# Designing a minibinder against Pseudomonas CP97

Our target is CP97, a protein from Pseudomonas, and the sequence we use may be just one domain of it. The binding site combines helices, a strand and loops, and its surface mixes aromatic, polar and charged side chains. Every structure we discuss is a prediction, and every change in binding is a computer's estimate, with nothing measured.

Here is the target: MNIDDDIYVPRLLAEGHLPEGRTLRDYFIAHAPAEPQGWFQPRMPEEPLKKFGGDNGVEYSTFREAKEAGSNSFTQLNVEETENWKREFDKQRYVQWPLAWADAILEARRAATAGKKTPT

And here is the starting binder, 65 residues long: SPAEALQKLKEIVEEQLKASGGKKSLYINLDDAYKVIKKYAPNASDDEIEEIMNELIDFVNALLA

Modelled complex:
Amino acid sequence: MNIDDDIYVPRLLAEGHLPEGRTLRDYFIAHAPAEPQGWFQPRMPEEPLKKFGGDNGVEYSTFREAKEAGSNSFTQLNVEETENWKREFDKQRYVQWPLAWADAILEARRAATAGKKTPT
Amino acid sequence: SPAEALQKLKEIVEEQLKASGGKKSLYINLDDAYKVIKKYAPNASDDEIEEIMNELIDFVNALLA
């Protein structure tokens, strides 16, 4: 079994616990790059579809639908809903990034040790 | 091109906002929008037209925010 030389992990602890109850994962979370990288996609509820309104408050799903109906106007009805989703996405991109970074490192470490024989 | 059509539509919306004195309600005539799209992006597919209009709506909402 390879025990990593982590800053917080005493060599006498075989379970990966830190002296203060912190894990190796917690260390990588704390040291994540500040800016999320392009491969990261935050976990989010499904993005709400825009709902559009035309003349007399008639609802349409698409521009083509509204045009084929002969509507003179075209506005979005659920602006607050879609804007709230975008703001939450921006937040979650930064909030979730350190966890995703740590998980990627831990997975790479597991892959690097996968070929070693046990019980060595 | 779709980018040229979108830019022209944005210019029209900005002029409408100035003419309205900054009111929080902007409407685009659908026939006029379609004519602009066909003038500047005559080969745009239906999906490309929908994307142009979605981006325009996002732009309008940002202006009114």

The binder meets the target with its second and third helices and a loop. Each mutant is made from the best design so far, the working design, and compared with it.

## 1. L to I at position 30

The prediction for L to I at position 30 is strongly favorable. In the binder's second helix, L30 rests against target F63, A66, S71 and F74. I30 keeps these, adds K67, N72 and S73, and forms a backbone hydrogen bond with N72. Binder I28 also pairs its backbone with target F74. The branch nearer the backbone probably lets the chains sit closer. This becomes the working design.

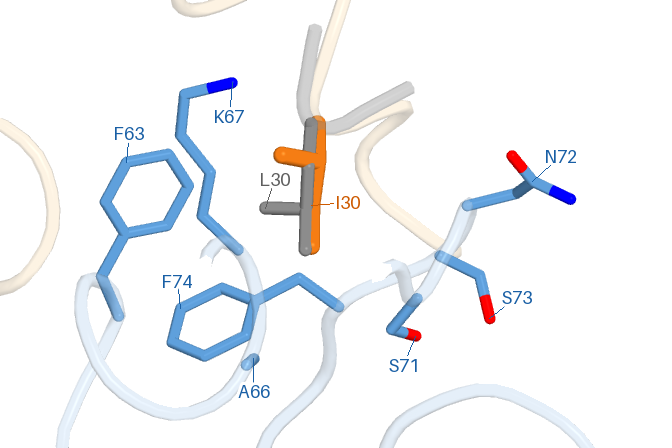
L to I at position 30, with the old side chain gray, the new one orange, and target residues including F63, N72 and F74 blue. Dashes in these pictures mark polar contacts in a single prediction; a bond that most other predictions lack is treated as absent in the text.

## 2. I to D at position 57

Changing I to D at position 57 seems to hurt predicted binding badly. From the third helix, I57 lies against target K50, F52, F74, T75 and Q76. With D57, no reliable complex emerges. Burying a charge against two aromatic rings is likely too costly.

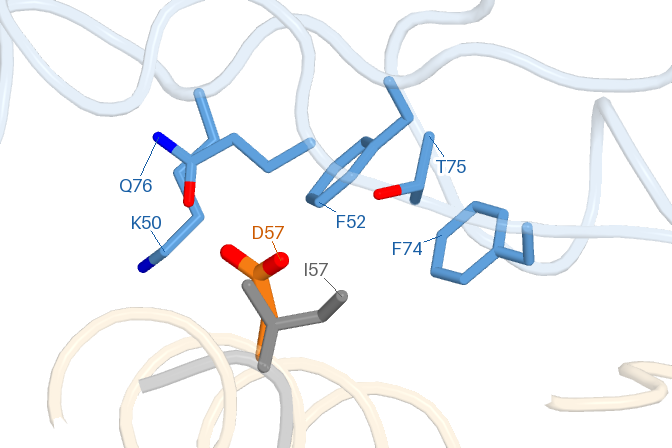
I to D at position 57, overlaid on the earlier pose beside target F52 and F74.

## 3. Y to H at position 27

With Y to H at position 27, predicted binding holds. In the binder's loop, Y27 touches target S73 and T75, while H27 keeps only T75. The lost contact apparently matters little, and we keep Y27.

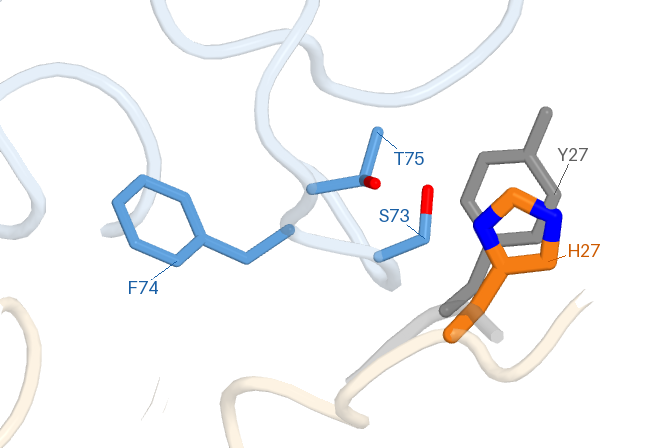
Y to H at position 27, near target S73, F74 and T75.

## 4. Y to E at position 34, I to F at position 57

Together, Y to E at position 34 and I to F at position 57 improve modelled engagement. Y34 leans on target K67; E34 forms a salt bridge with it and also touches F63. F57 keeps the neighbors of I57, offering a ring to target F52 and F74. Either mutation could explain the gain, and both enter the working design.

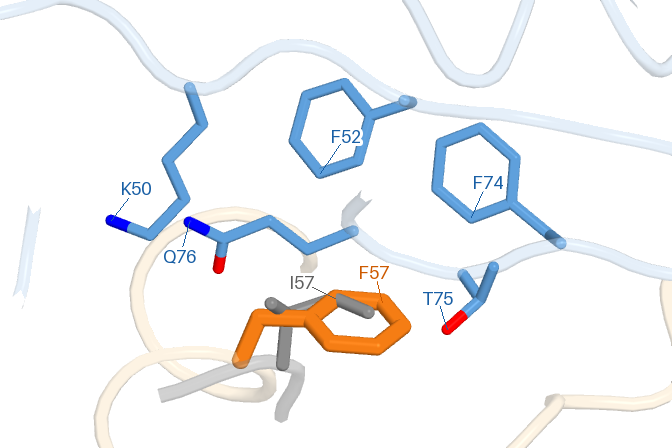
I to F at position 57, among target K50, F52, F74, T75 and Q76.

## 5. F to W at position 57, N to V at position 61

When we apply F to W at position 57 and N to V at position 61, binding should weaken sharply. No dependable pose is found. W57 may be too bulky for the space by target F52 and F74, and V61 cannot make N61's side-chain hydrogen bond to target Q76. We cannot separate the two effects.

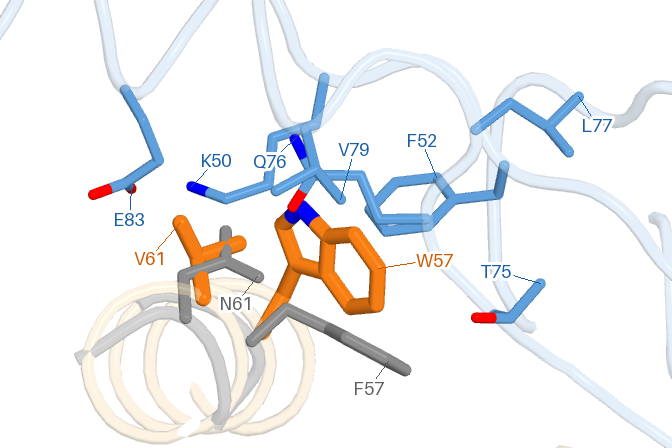
F to W at position 57 and N to V at position 61, overlaid on the earlier pose near target F52, Q76 and V79.

## 6. E to R at position 50

E to R at position 50 is predicted to be highly unfavorable. Binder E50 sits against target T62 and F63 and accepts hydrogen bonds from the backbone of F63 and R64. With R50, the model cannot settle on a complex. A positive charge probably suits neither those backbone amides nor nearby R64.

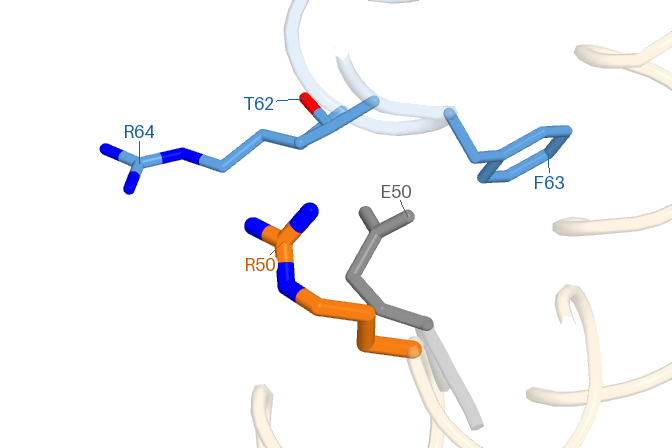
E to R at position 50, overlaid on the earlier pose beside target T62, F63 and R64.

## 7. E to A at position 34, E to D at position 50

Pairing E to A at position 34 with E to D at position 50 seems to do nothing to predicted binding. A34 still touches target F63 and K67, without the salt bridge. The shorter D50 keeps its charge and touches T62 but loses the backbone hydrogen bonds. Those particular bonds look dispensable. The working design stays.

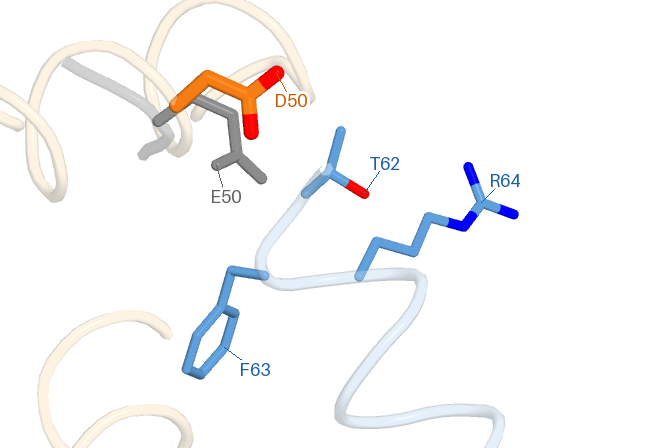
E to D at position 50, near target T62, F63 and R64.

## 8. D to G at position 46

Computed binding holds with D to G at position 46. Binder D46 forms a salt bridge with target R64, while G46 has no lasting contact. Surface salt bridges compete with water, which may be why this one counts for little. We keep D46.

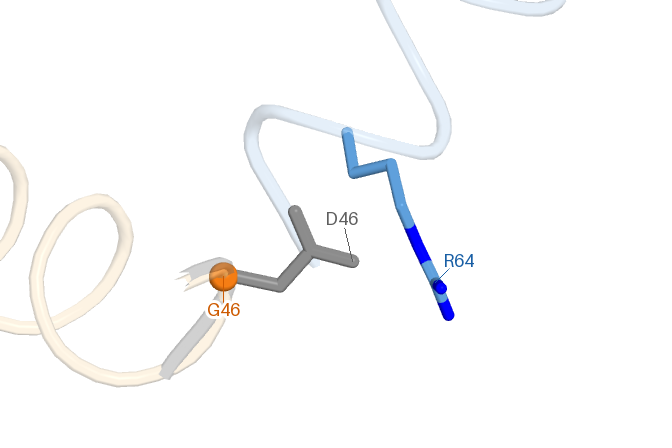
D to G at position 46, beside target R64.

## 9. F to L at position 57, N to R at position 61

F to L at position 57 with N to R at position 61 greatly reduces modelled engagement. The binder shifts. L57 meets only target T62 and F74, and R61 leaves Q76, V79 and E83 for F52, F74 and the backbone of S61. Binder I30 loses target A66, K67 and S71, and new bonds to N72 apparently fail to compensate.

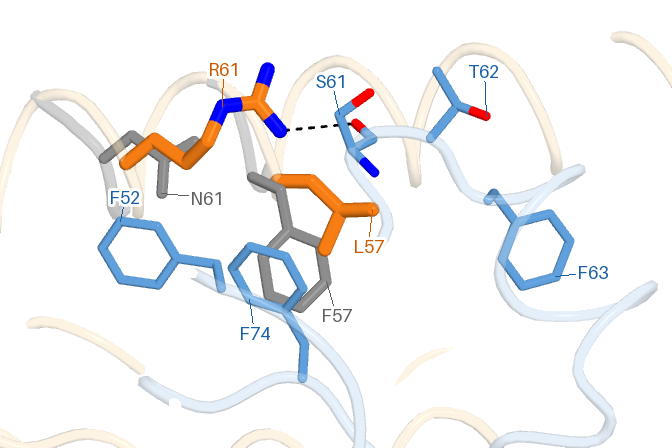
F to L at position 57 and N to R at position 61, with the old binder overlaid on the new pose near target F52, S61 and F74.

## 10. E to K at position 34

With E to K at position 34, binding should weaken greatly. E34 pairs with target K67, but K34 finds no stable partner and the binder adopts a different pose. Since Y and A are both tolerated here, repulsion from K67 is a likelier cause than the missing salt bridge.

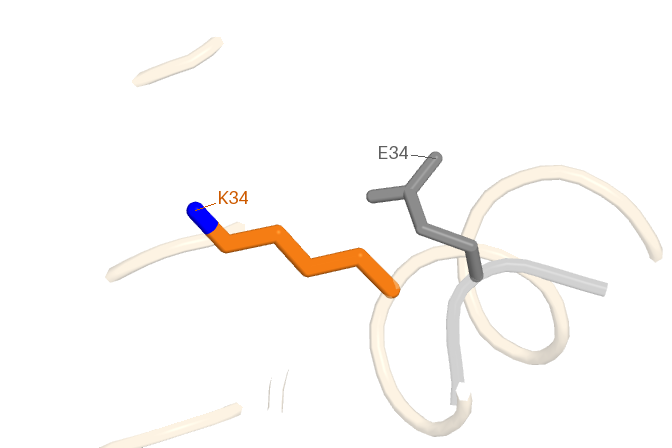
E to K at position 34, with the old binder overlaid on the new pose and no target residue near enough to draw.

## 11. Y to R at position 27

Y to R at position 27 has essentially no predicted effect. R27 keeps target S73 and T75 as neighbors and adds hydrogen bonds to S73 and the G54 backbone. Meanwhile, binder E34 and I49 lose touch with target F63. Extra hydrogen bonds need not make a better design, and Y27 stays.

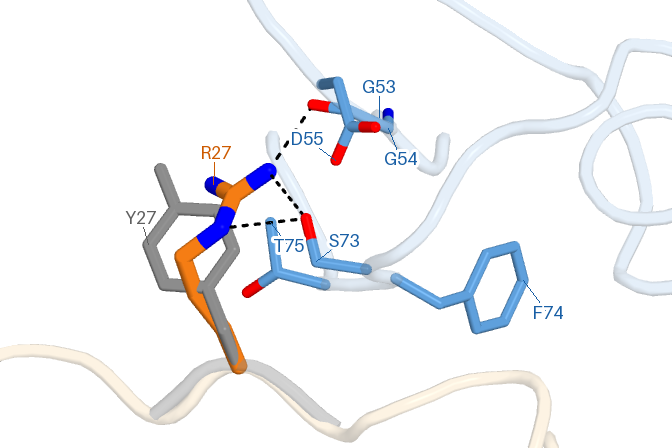
Y to R at position 27, near target G54, S73 and T75.

## 12. E to A at position 34, E to V at position 50

Combining E to A at position 34 with E to V at position 50 seems to hurt severely in the model, leaving no trustworthy pose. Mutant 7 also carries A34 and differs only in having D50, so the comparison isolates position 50. Valine probably fails because it offers no negative charge to the target's F63 and R64 backbone.

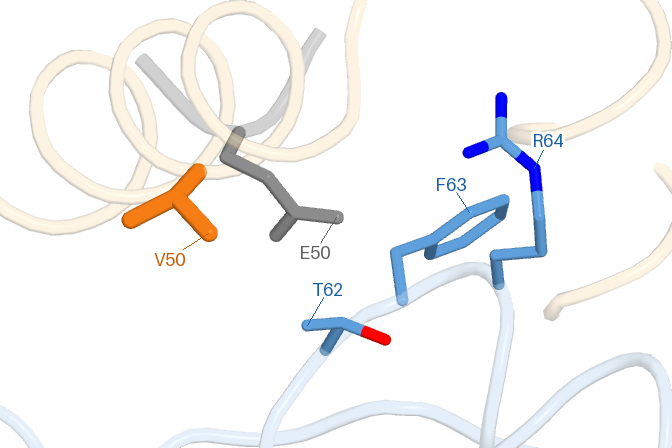
E to V at position 50, beside target T62, F63 and R64.

## 13. I to V at position 37, M to K at position 53

With I to V at position 37 and M to K at position 53, predicted binding worsens drastically, and no clear pose remains. Binder I37 only grazes target F63, whereas M53 lies against both F63 and F74. A charge between those rings is the likelier culprit, though neither mutation is tested alone.

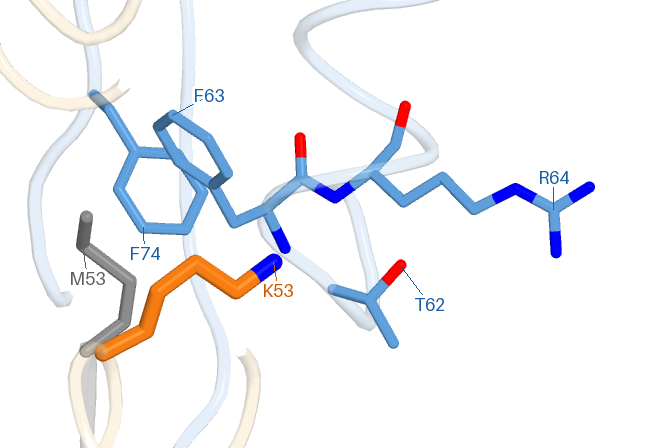
M to K at position 53, overlaid on the earlier pose near target F63 and F74.

## 14. F to I at position 57, N to K at position 61

Modelled engagement falls steeply with F to I at position 57 and N to K at position 61. The binder slides much as in mutant 9. I57 moves to target T62, F63 and F74, K61 trades Q76 for the S61 backbone, and I30 again loses contacts. Since I57 serves in earlier designs, suspicion falls on the long, positive side chain at 61.

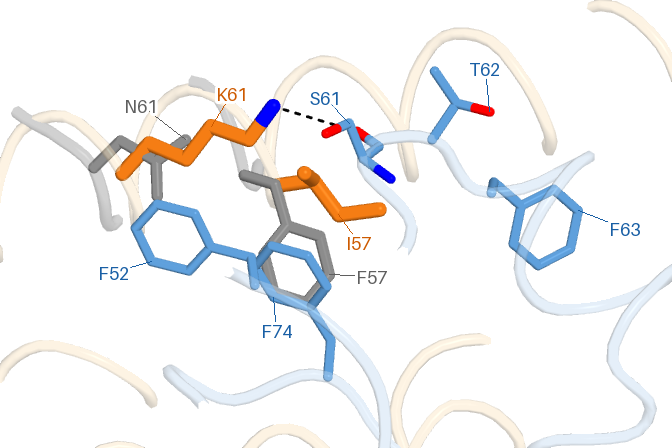
F to I at position 57 and N to K at position 61, with the old binder overlaid on the new pose near target F52, S61 and F74.

## 15. I to R at position 49, F to N at position 57

After I to R at position 49 and F to N at position 57, binding should be far weaker. Binder I49 covers part of target F63, and F57 covers F52 and F74. The mutant has no convincing pose, plausibly because both aromatic patches lose a hydrophobic partner at once.

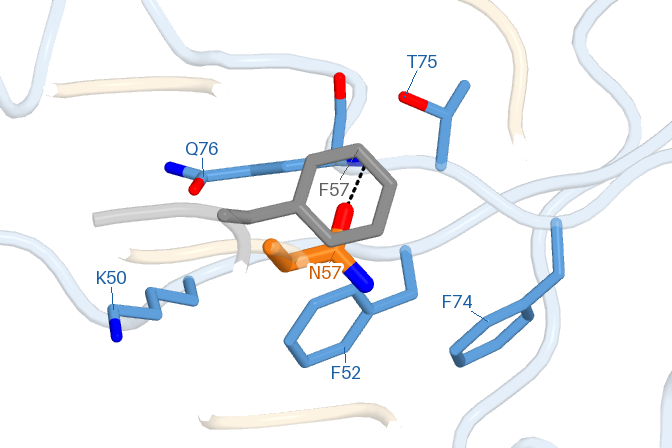
F to N at position 57, overlaid on the earlier pose near target F52, F74 and Q76.

## 16. Y to Q at position 27

Y to Q at position 27 comes out neutral in the prediction. Like Y27, Q27 rests on target S73 and T75, so this polar edge seems not to need a ring. The working design is unchanged.

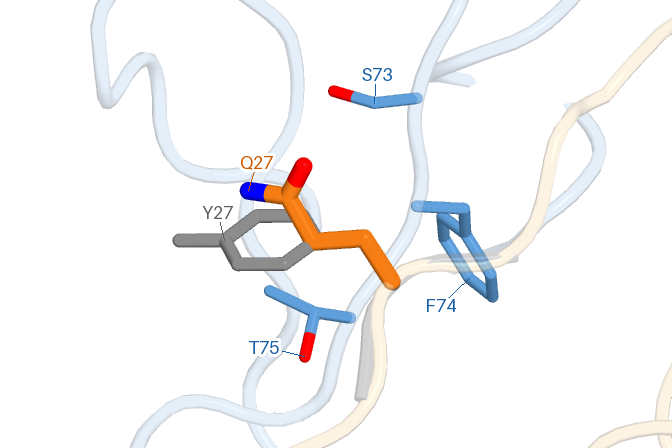
Y to Q at position 27, beside target S73, F74 and T75.

## 17. I to W at position 30, F to I at position 57

I to W at position 30 with F to I at position 57 seems to hurt computed binding greatly. W30 keeps target F63, K67 and the N72 backbone bond but loses A66, S71, S73 and F74. I57 loses K50 and T75. New salt bridges from binder D47 and E50 to target R64 do not rescue it. Tryptophan is probably too large at 30, although the second mutation may contribute.

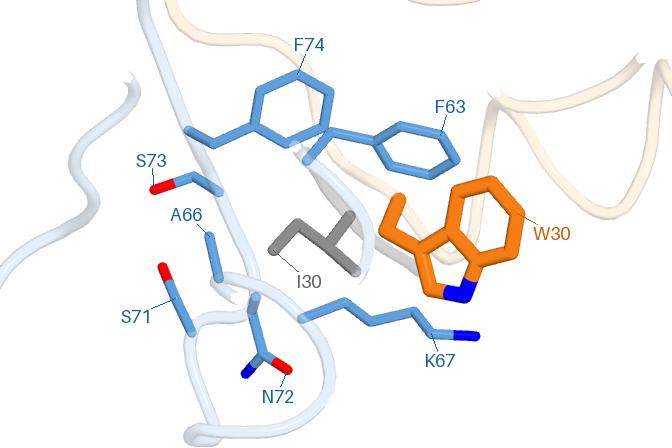
I to W at position 30, among target residues including F63, K67, N72 and F74.

## 18. Y to L at position 27, F to S at position 57

Predicted binding worsens with Y to L at position 27 and F to S at position 57. L27 keeps target S73 and T75. S57 forms a hydrogen bond with target Q76 but gives up the packing against F52 and F74. Given how tolerant position 27 is, that lost packing is the likelier cause.

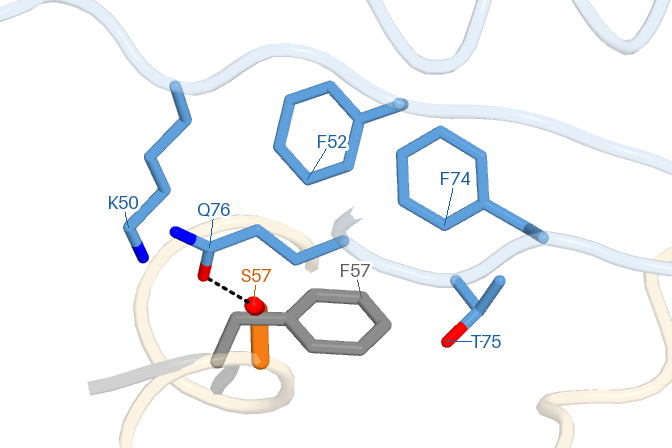
F to S at position 57, near target F52, F74 and Q76.

## What CP97 wants from a binder

The best design is mutant 4, carrying I30, E34 and F57. Its modelled interface is confident, and it is predicted to bind far better than the start.

Its sequence is: SPAEALQKLKEIVEEQLKASGGKKSLYINIDDAEKVIKKYAPNASDDEIEEIMNELFDFVNALLA

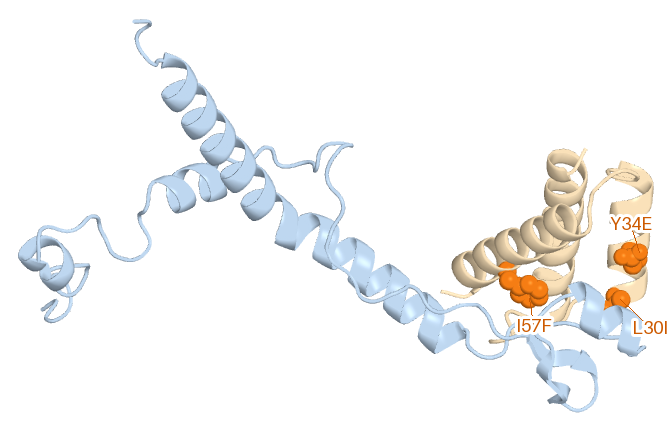
The final complex, with the target pale blue, the binder pale orange, and side chains that differ from the start as orange spheres.

The predictions favor well-fitted hydrophobic cover for target F52, F63 and F74. On the binder, that means I at 30, F or I at 57, and probably keeping I49 and M53. Backbone pairing with target N72 and F74 accompanies the largest gain.

Around that core, they favor an acidic residue at binder position 50 and keeping N61 facing target Q76. Position 34 accepts E or A, position 27 accepts varied side chains, and the salt bridge at 46 is optional.

They disfavor positive charge at 34 and 50, valine at 50, and aspartate at 57. With less certainty, since these come in paired mutants, they also argue against positive charge at 49, 53 and 61, tryptophan at 30 or 57, and small polar residues at 57.